Client: The target is the thiamine S protein from Methanomicrobiaceae.

Target sequence: MKLKIKFFARFAEIFPKETDFEYDGENTVYDALKMFCGKYPEGTESIFNQDGSFQDYVLIMHNFVRIDKDDVKAIQIVSGDEIAVYPPVAGG

Starting nanobody: QLQLVESGGGLVQAGGSMRLSCAASGTISDLVMGWHRQAPGKQRELVAKIYRDLTYYDDSVKGRFTISRDNTKNTVYLQMNSLKVEDTAVYYCAAYFYGKGAFYYWGQGTQVTVSS

Predicted starting complex, target first:
Amino acid sequence: MKLKIKFFARFAEIFPKETDFEYDGENTVYDALKMFCGKYPEGTESIFNQDGSFQDYVLIMHNFVRIDKDDVKAIQIVSGDEIAVYPPVAGG
Amino acid sequence: QLQLVESGGGLVQAGGSMRLSCAASGTISDLVMGWHRQAPGKQRELVAKIYRDLTYYDDSVKGRFTISRDNTKNTVYLQMNSLKVEDTAVYYCAAYFYGKGAFYYWGQGTQVTVSS
């Protein structure tokens, strides 16, 4: 399947801002991000804790909707879906 | 159970215009709605999606297609201009749900055929 993966703010220093990612693994947001991040130097550790959970400062969007990190293993994806990753916006 | 029904498809000459409609059986204001298409022998691909005031278009249709919606009528539209033979496909309306085990509802599809 073909996915669009986006990284914003400081994450764009580690990953490309936008990638058309050809993916053939498990059809969840979690598994797609795990595979994608593993392709980049320090990518996995910048996004995931050692236990496989997301770092506290990671926010995830699927198709314009912010999703709960506890749900990413249950969120199904189809070809054409977009996954965006960004840090929290500092309060004003 | 949300039901989606597409309409407006048919035969059109290249360079022409066509508007597709997707009528939903329930409220769509907080859903991600989209149009996908499947040409013969190809995988279903995203054409456009909309969430509230946010829109996205595949590069192959940018500047030619416009997705919109009327929440009071629970209807999503796809205005297709400057049609090309390559736009020939079955067009499907989709709604994305983020409940337990997030999933997609699909319409039955409407055929669009662009002749040269």

Consultant: All structures and binding outcomes here are computed predictions, and none has been measured.

Client: Numbering each chain sequentially, what does glutamine in place of the binder's Lys49, in CDR2, do?

Consultant: It scores below the starting design, which remains the baseline. Neither has a reliable pose on the target, so contacts cannot explain the loss.

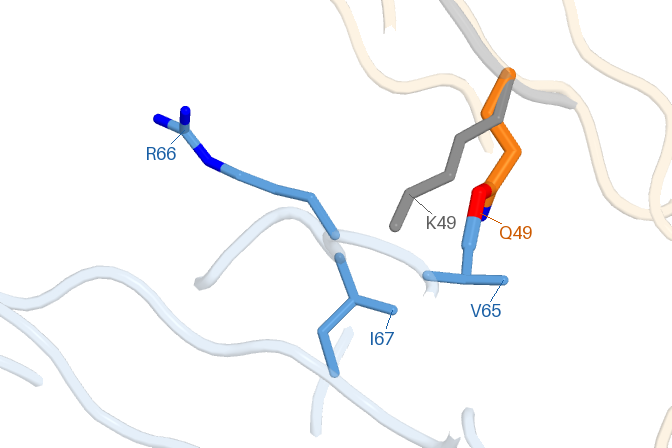
Glutamine (orange) in place of Lys49 (gray), with the old binder laid onto the new pose and target Val65, Arg66 and Ile67 in blue. Throughout, dashed lines are the polar contacts of just the one model drawn; the text follows the consensus of the predictions, so the two can differ.

Client: And aspartate in place of Leu54, also in CDR2?

Consultant: That mutant comes out behind in the prediction. It trades a hydrophobic side chain for a charge, but the pose is uncertain with either.

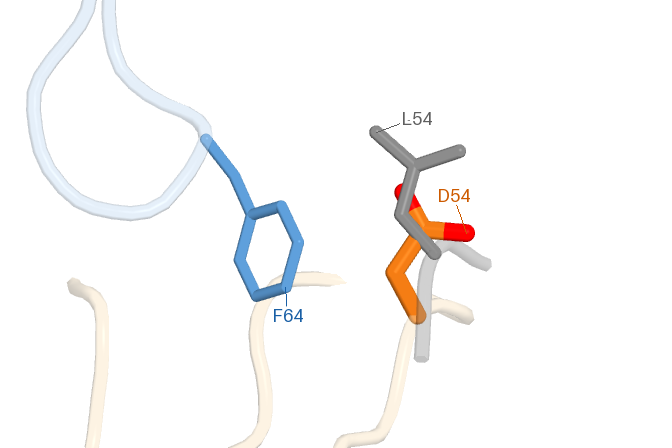
Aspartate in place of Leu54, with target Phe64.

Client: What about glycine in place of Tyr104, in CDR3?

Consultant: Removing the side chain is predicted to be harmful. There is still no trustworthy pose to show why.

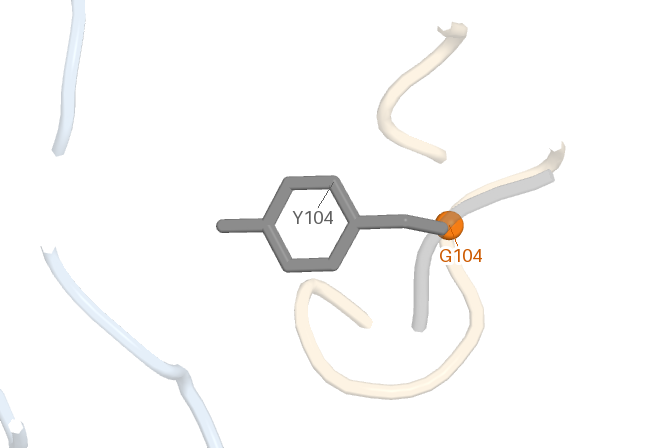
Glycine in place of Tyr104, with the old binder laid onto the new pose.

Client: Asparagine in place of Tyr104?

Consultant: This also scores below the baseline, so tyrosine stays. The placement remains unresolved, though the two losses suggest that tyrosine supplies something smaller residues cannot.

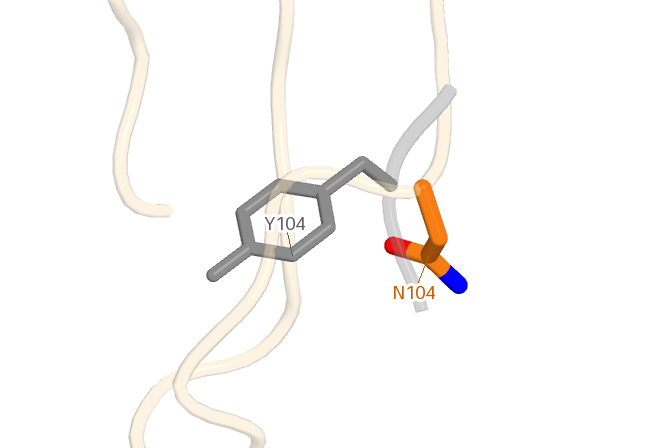
Asparagine in place of Tyr104, with the old binder laid onto the new pose.

Client: Next door in CDR3, how does glycine in place of Phe103 fare?

Consultant: It comes out ahead in the prediction and becomes the baseline. The binder now has a credible pose, in which Gly103 just grazes the target's Gln76. Since glycine offers so little contact, it may help by removing an obstructing ring or letting the loop bend differently.

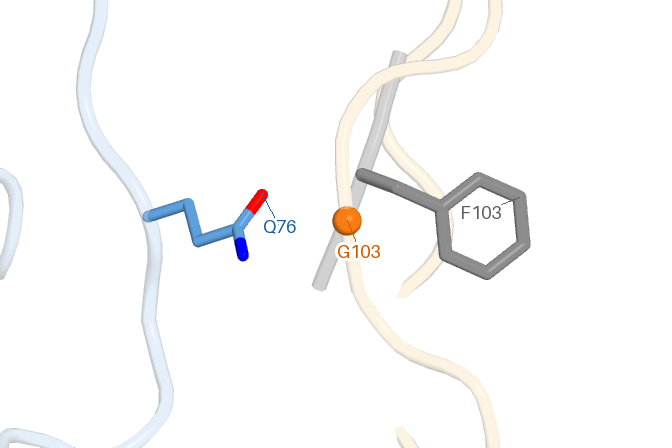
Glycine in place of Phe103, with target Gln76.

Client: What happens with aspartate in place of Tyr51, in CDR2?

Consultant: The mutant scores far below the baseline. Tyrosine rests against the target's Phe64 and Val65, whereas with aspartate the pose becomes uncertain again. A short, charged side chain is probably a poor partner for that hydrophobic patch.

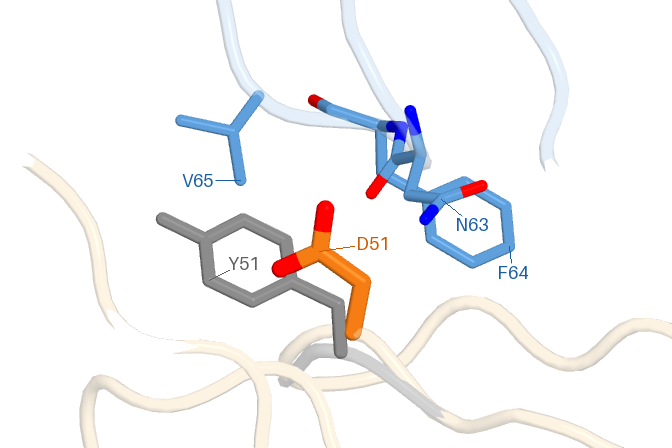
Aspartate in place of Tyr51, laid onto the earlier pose, with target Asn63, Phe64 and Val65.

Client: And leucine in place of Tyr96, in CDR3?

Consultant: It scores far above the baseline and is carried forward. Tyrosine lies against the target's His62 and Ile75 and hydrogen-bonds to the backbone of its Gln76; leucine keeps only the His62 contact. Elsewhere, though, the binder's Gly99 gains a backbone hydrogen bond to target Asp71, and binder Ala102 settles against target Ile75. The smaller side chain may let the rest of the loop seat better.

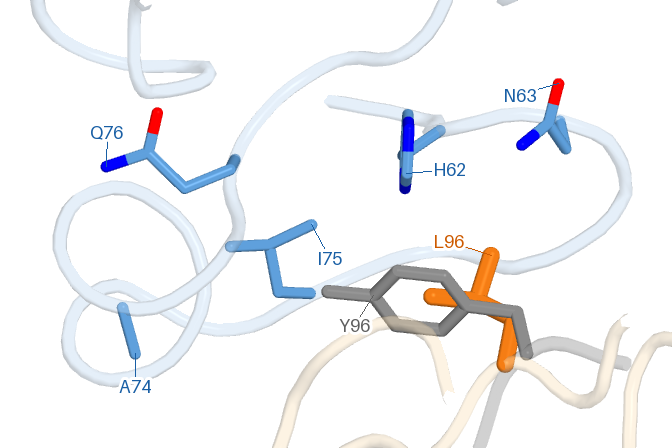
Leucine in place of Tyr96, with target His62, Ile75 and Gln76.

Client: How about phenylalanine in place of Tyr51?

Consultant: It is predicted to be harmless, with no gain, so tyrosine stays. Both rings sit against the target's Phe64 and Val65, suggesting that the hydroxyl is dispensable here.

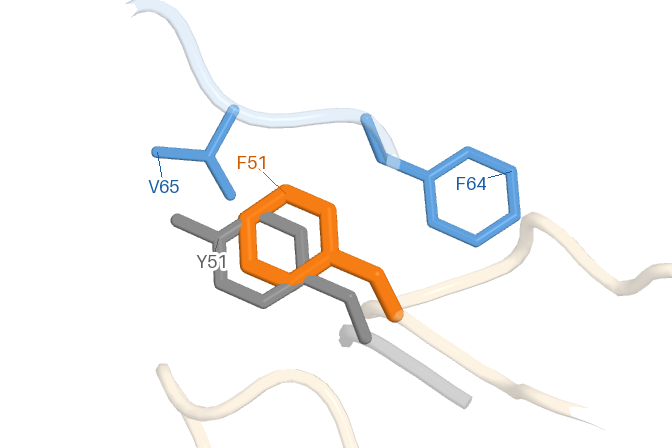
Phenylalanine in place of Tyr51, with target Phe64 and Val65.

Client: Valine in place of Ile50, in CDR2?

Consultant: The two score about level, and the baseline stands. Isoleucine only brushes the target's Phe64, and the shorter valine makes no consistent contact, so that touch seems to matter little.

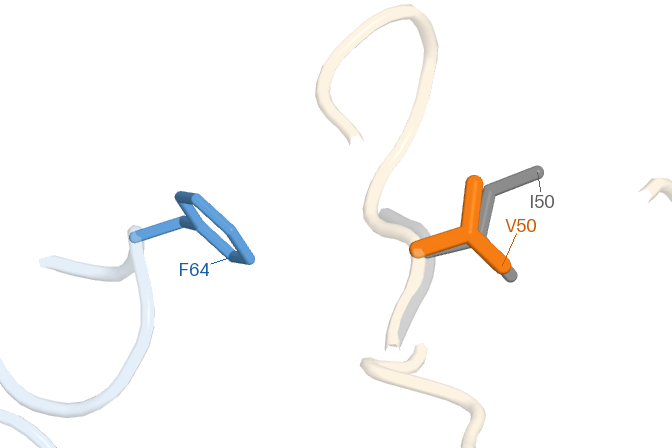
Valine in place of Ile50, with target Phe64.

Client: What does proline in place of Val32 do in CDR1?

Consultant: It comes out far behind in the prediction. Valine lightly touches the target's Phe64 and Val65, while proline packs against that Val65, so the contacts do not explain the drop. Proline's rigid ring and missing amide hydrogen may disturb the binder's backbone.

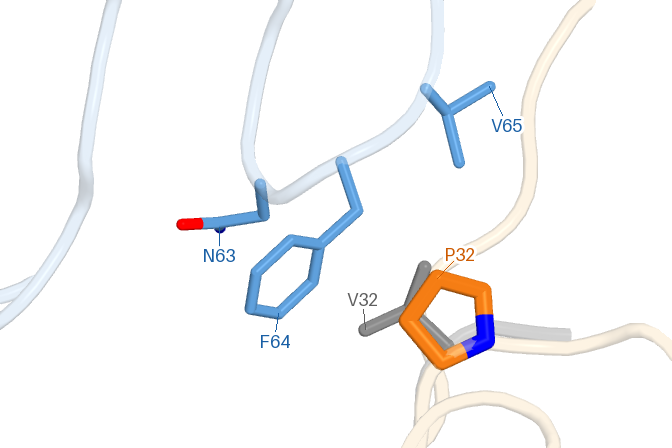
Proline in place of Val32, with target Asn63, Phe64 and Val65.

Client: And isoleucine in place of Thr55, in CDR2?

Consultant: The mutation is predicted to be neutral and is not kept. Either residue only skims the target's Phe64, so the extra hydrophobic surface apparently goes unused.

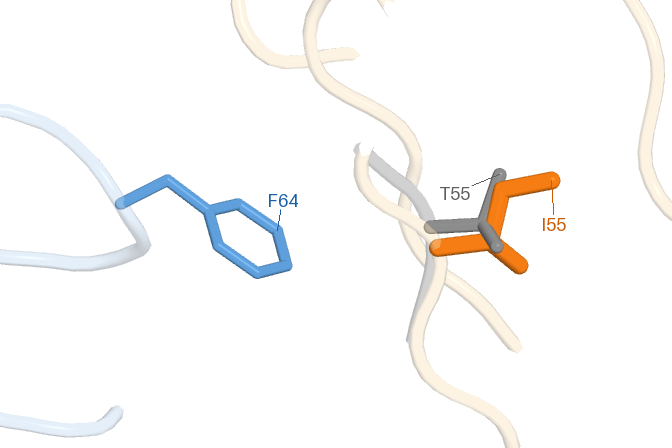
Isoleucine in place of Thr55, with target Phe64.

Client: What about arginine in place of Phe97, in CDR3?

Consultant: That is predicted to be helpful, and it joins the baseline. Both residues make only glancing contact with the target's Ile75, which leaves the gain unexplained. A charged side chain may simply suit a position that does so little packing on the target.

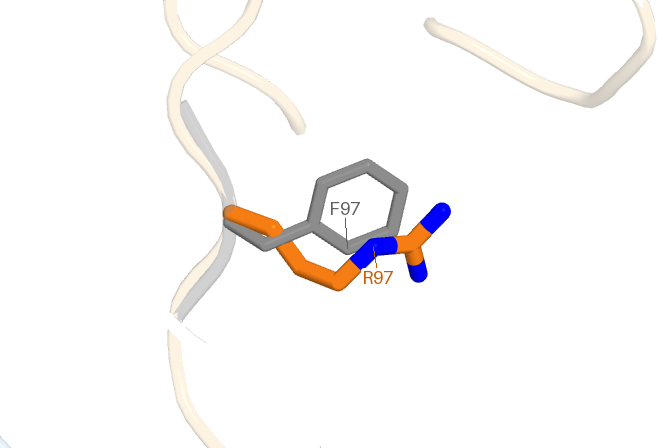
Arginine in place of Phe97.

Client: Tryptophan in place of Tyr51?

Consultant: It scores about even with the baseline, which keeps tyrosine. The larger ring meets the same target residues, Phe64 and Val65, with no apparent benefit from its size.

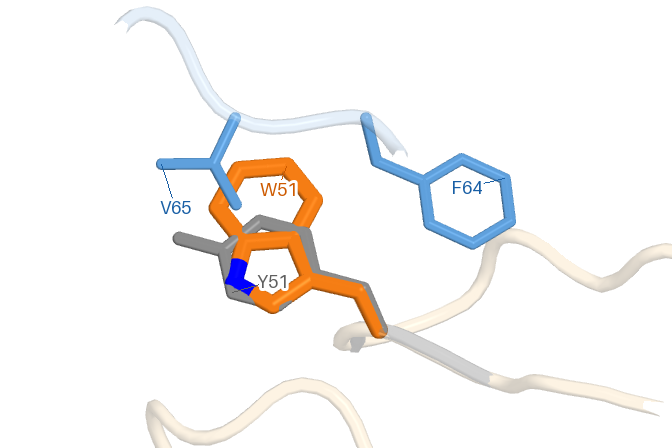
Tryptophan in place of Tyr51, with target Phe64 and Val65.

Client: How does phenylalanine in place of Leu54 fare?

Consultant: It comes out neither ahead nor behind in the prediction, and leucine stays. Both lean on the target's Phe64, which seems to accept an aliphatic or an aromatic partner here.

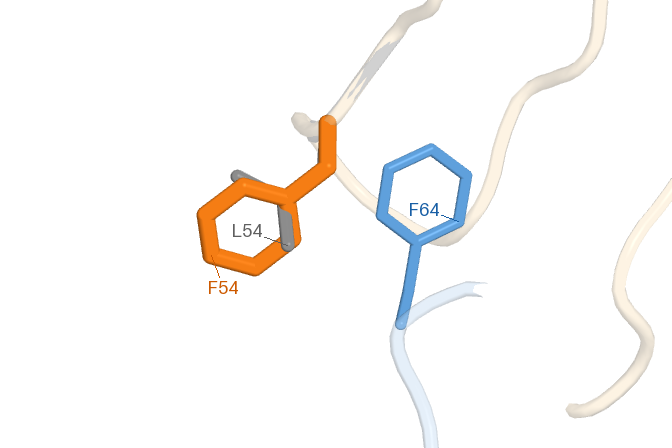
Phenylalanine in place of Leu54, with target Phe64.

Client: And phenylalanine in place of Tyr104?

Consultant: This mutant scores far below the baseline. The ring still lies against the target's Val78 and Asp81, but the hydrogen bonds to its Asn63 and Asp81 disappear with the hydroxyl. Those bonds probably account for the loss, since the same mutation is harmless at binder position 51, where tyrosine only packs.

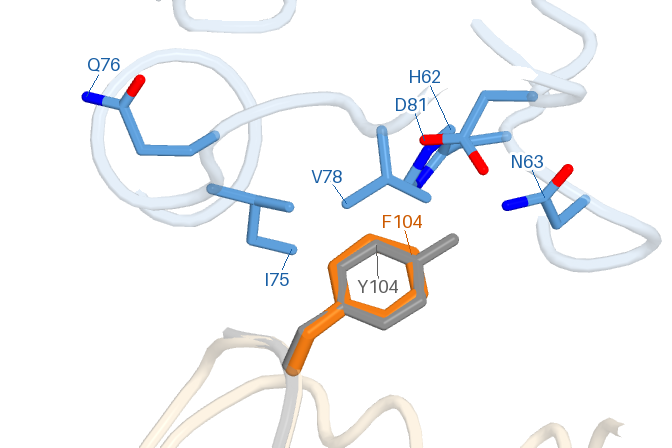
Phenylalanine in place of Tyr104, with target Asn63, Val78 and Asp81.

Client: What happens with leucine in place of Gly103?

Consultant: It is predicted to be very harmful. Glycine now just brushes target Ile75; leucine packs against target Gln76, and binder Ala102 gains backbone hydrogen bonds with target Ala74 and Gln76. However, the binder loses Tyr98's packing on target Ile75, Gly99's bond to target Asp71 and Gln43's bond to the backbone of target Met1. Bulk here seems to shift the loop at a net cost, consistent with glycine also scoring above phenylalanine.

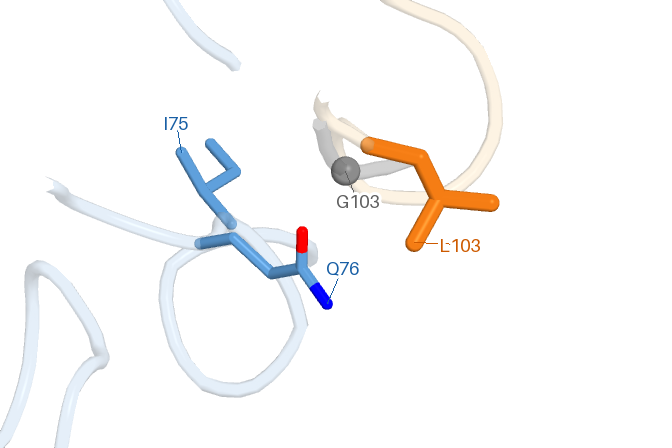
Leucine in place of Gly103, with target Ile75 and Gln76.

Client: Valine in place of Gly99, in CDR3?

Consultant: The prediction puts it far behind, so glycine stays. Its backbone hydrogen bond to target Asp71 is lost, valine finds no lasting contact, and binder Gln43 loses its bond to target Met1. A branched residue may be unable to adopt the backbone shape that glycine allows.

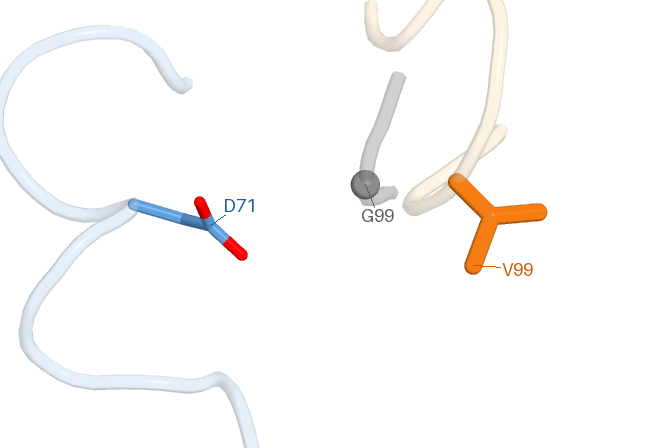
Valine in place of Gly99, with target Asp71.

Client: With Arg97 now in the binder, what does phenylalanine in place of Tyr51 do?

Consultant: It again scores about level, leaving the baseline unchanged. Packing against the target's Phe64 and Val65 is preserved without the hydroxyl.

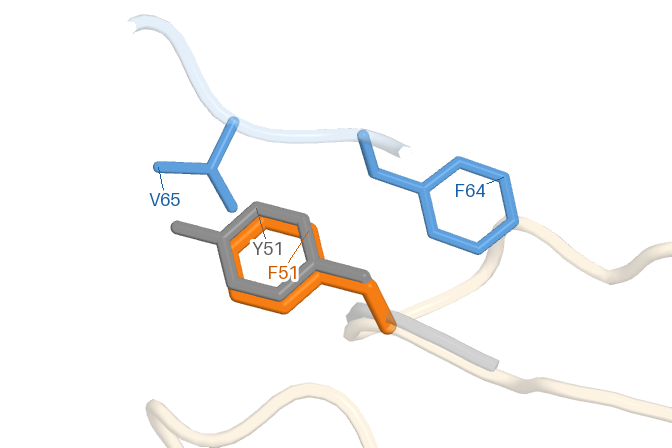
Phenylalanine in place of Tyr51, with target Phe64 and Val65.

Client: Which design is best overall?

Consultant: The one with leucine in place of Tyr96, arginine in place of Phe97 and glycine in place of Phe103. It scores far above the start, and its interface is predicted with confidence.

Its sequence: QLQLVESGGGLVQAGGSMRLSCAASGTISDLVMGWHRQAPGKQRELVAKIYRDLTYYDDSVKGRFTISRDNTKNTVYLQMNSLKVEDTAVYYCAALRYGKGAGYYWGQGTQVTVSS

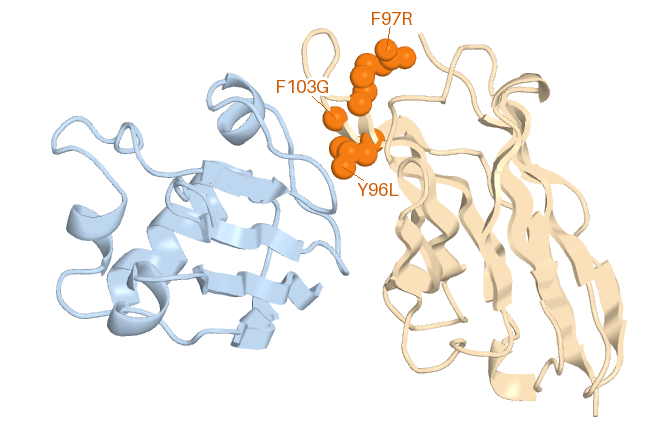
The whole final complex, with the target pale blue, the binder pale orange and side chains that differ from the start as orange spheres.

Client: What does this target want from a binder?

Consultant: The predictions favor hydrophobic CDR2 side chains against the target's Phe64 and Val65: an aromatic ring at binder position 51, and leucine or phenylalanine at 54. They also favor the binder's Lys49, which in the final model hydrogen-bonds to target Asn63 and the backbone of target Gly80.

In CDR3, they favor Tyr104, with its hydroxyl reaching target Asn63 and Asp81, along with glycines at 99 and 103, arginine at 97, and Leu96, which ends up against target His62 and Ile75. The binder's Tyr98 bonds to target His62 and covers target Val65, Ile67 and Ile75, with binder Ala102 also on that Ile75. Framework Gln43, Leu46 and Trp106 meet target Met1, Gly80 and Val78 respectively. No mutant tests these last five binder positions.

The predictions disfavor aspartate at binder positions 51 and 54, proline at 32, and bulky side chains at 99 or 103. The conservative or hydrophobic swaps at the lightly touching positions 50 and 55 bring no predicted gain.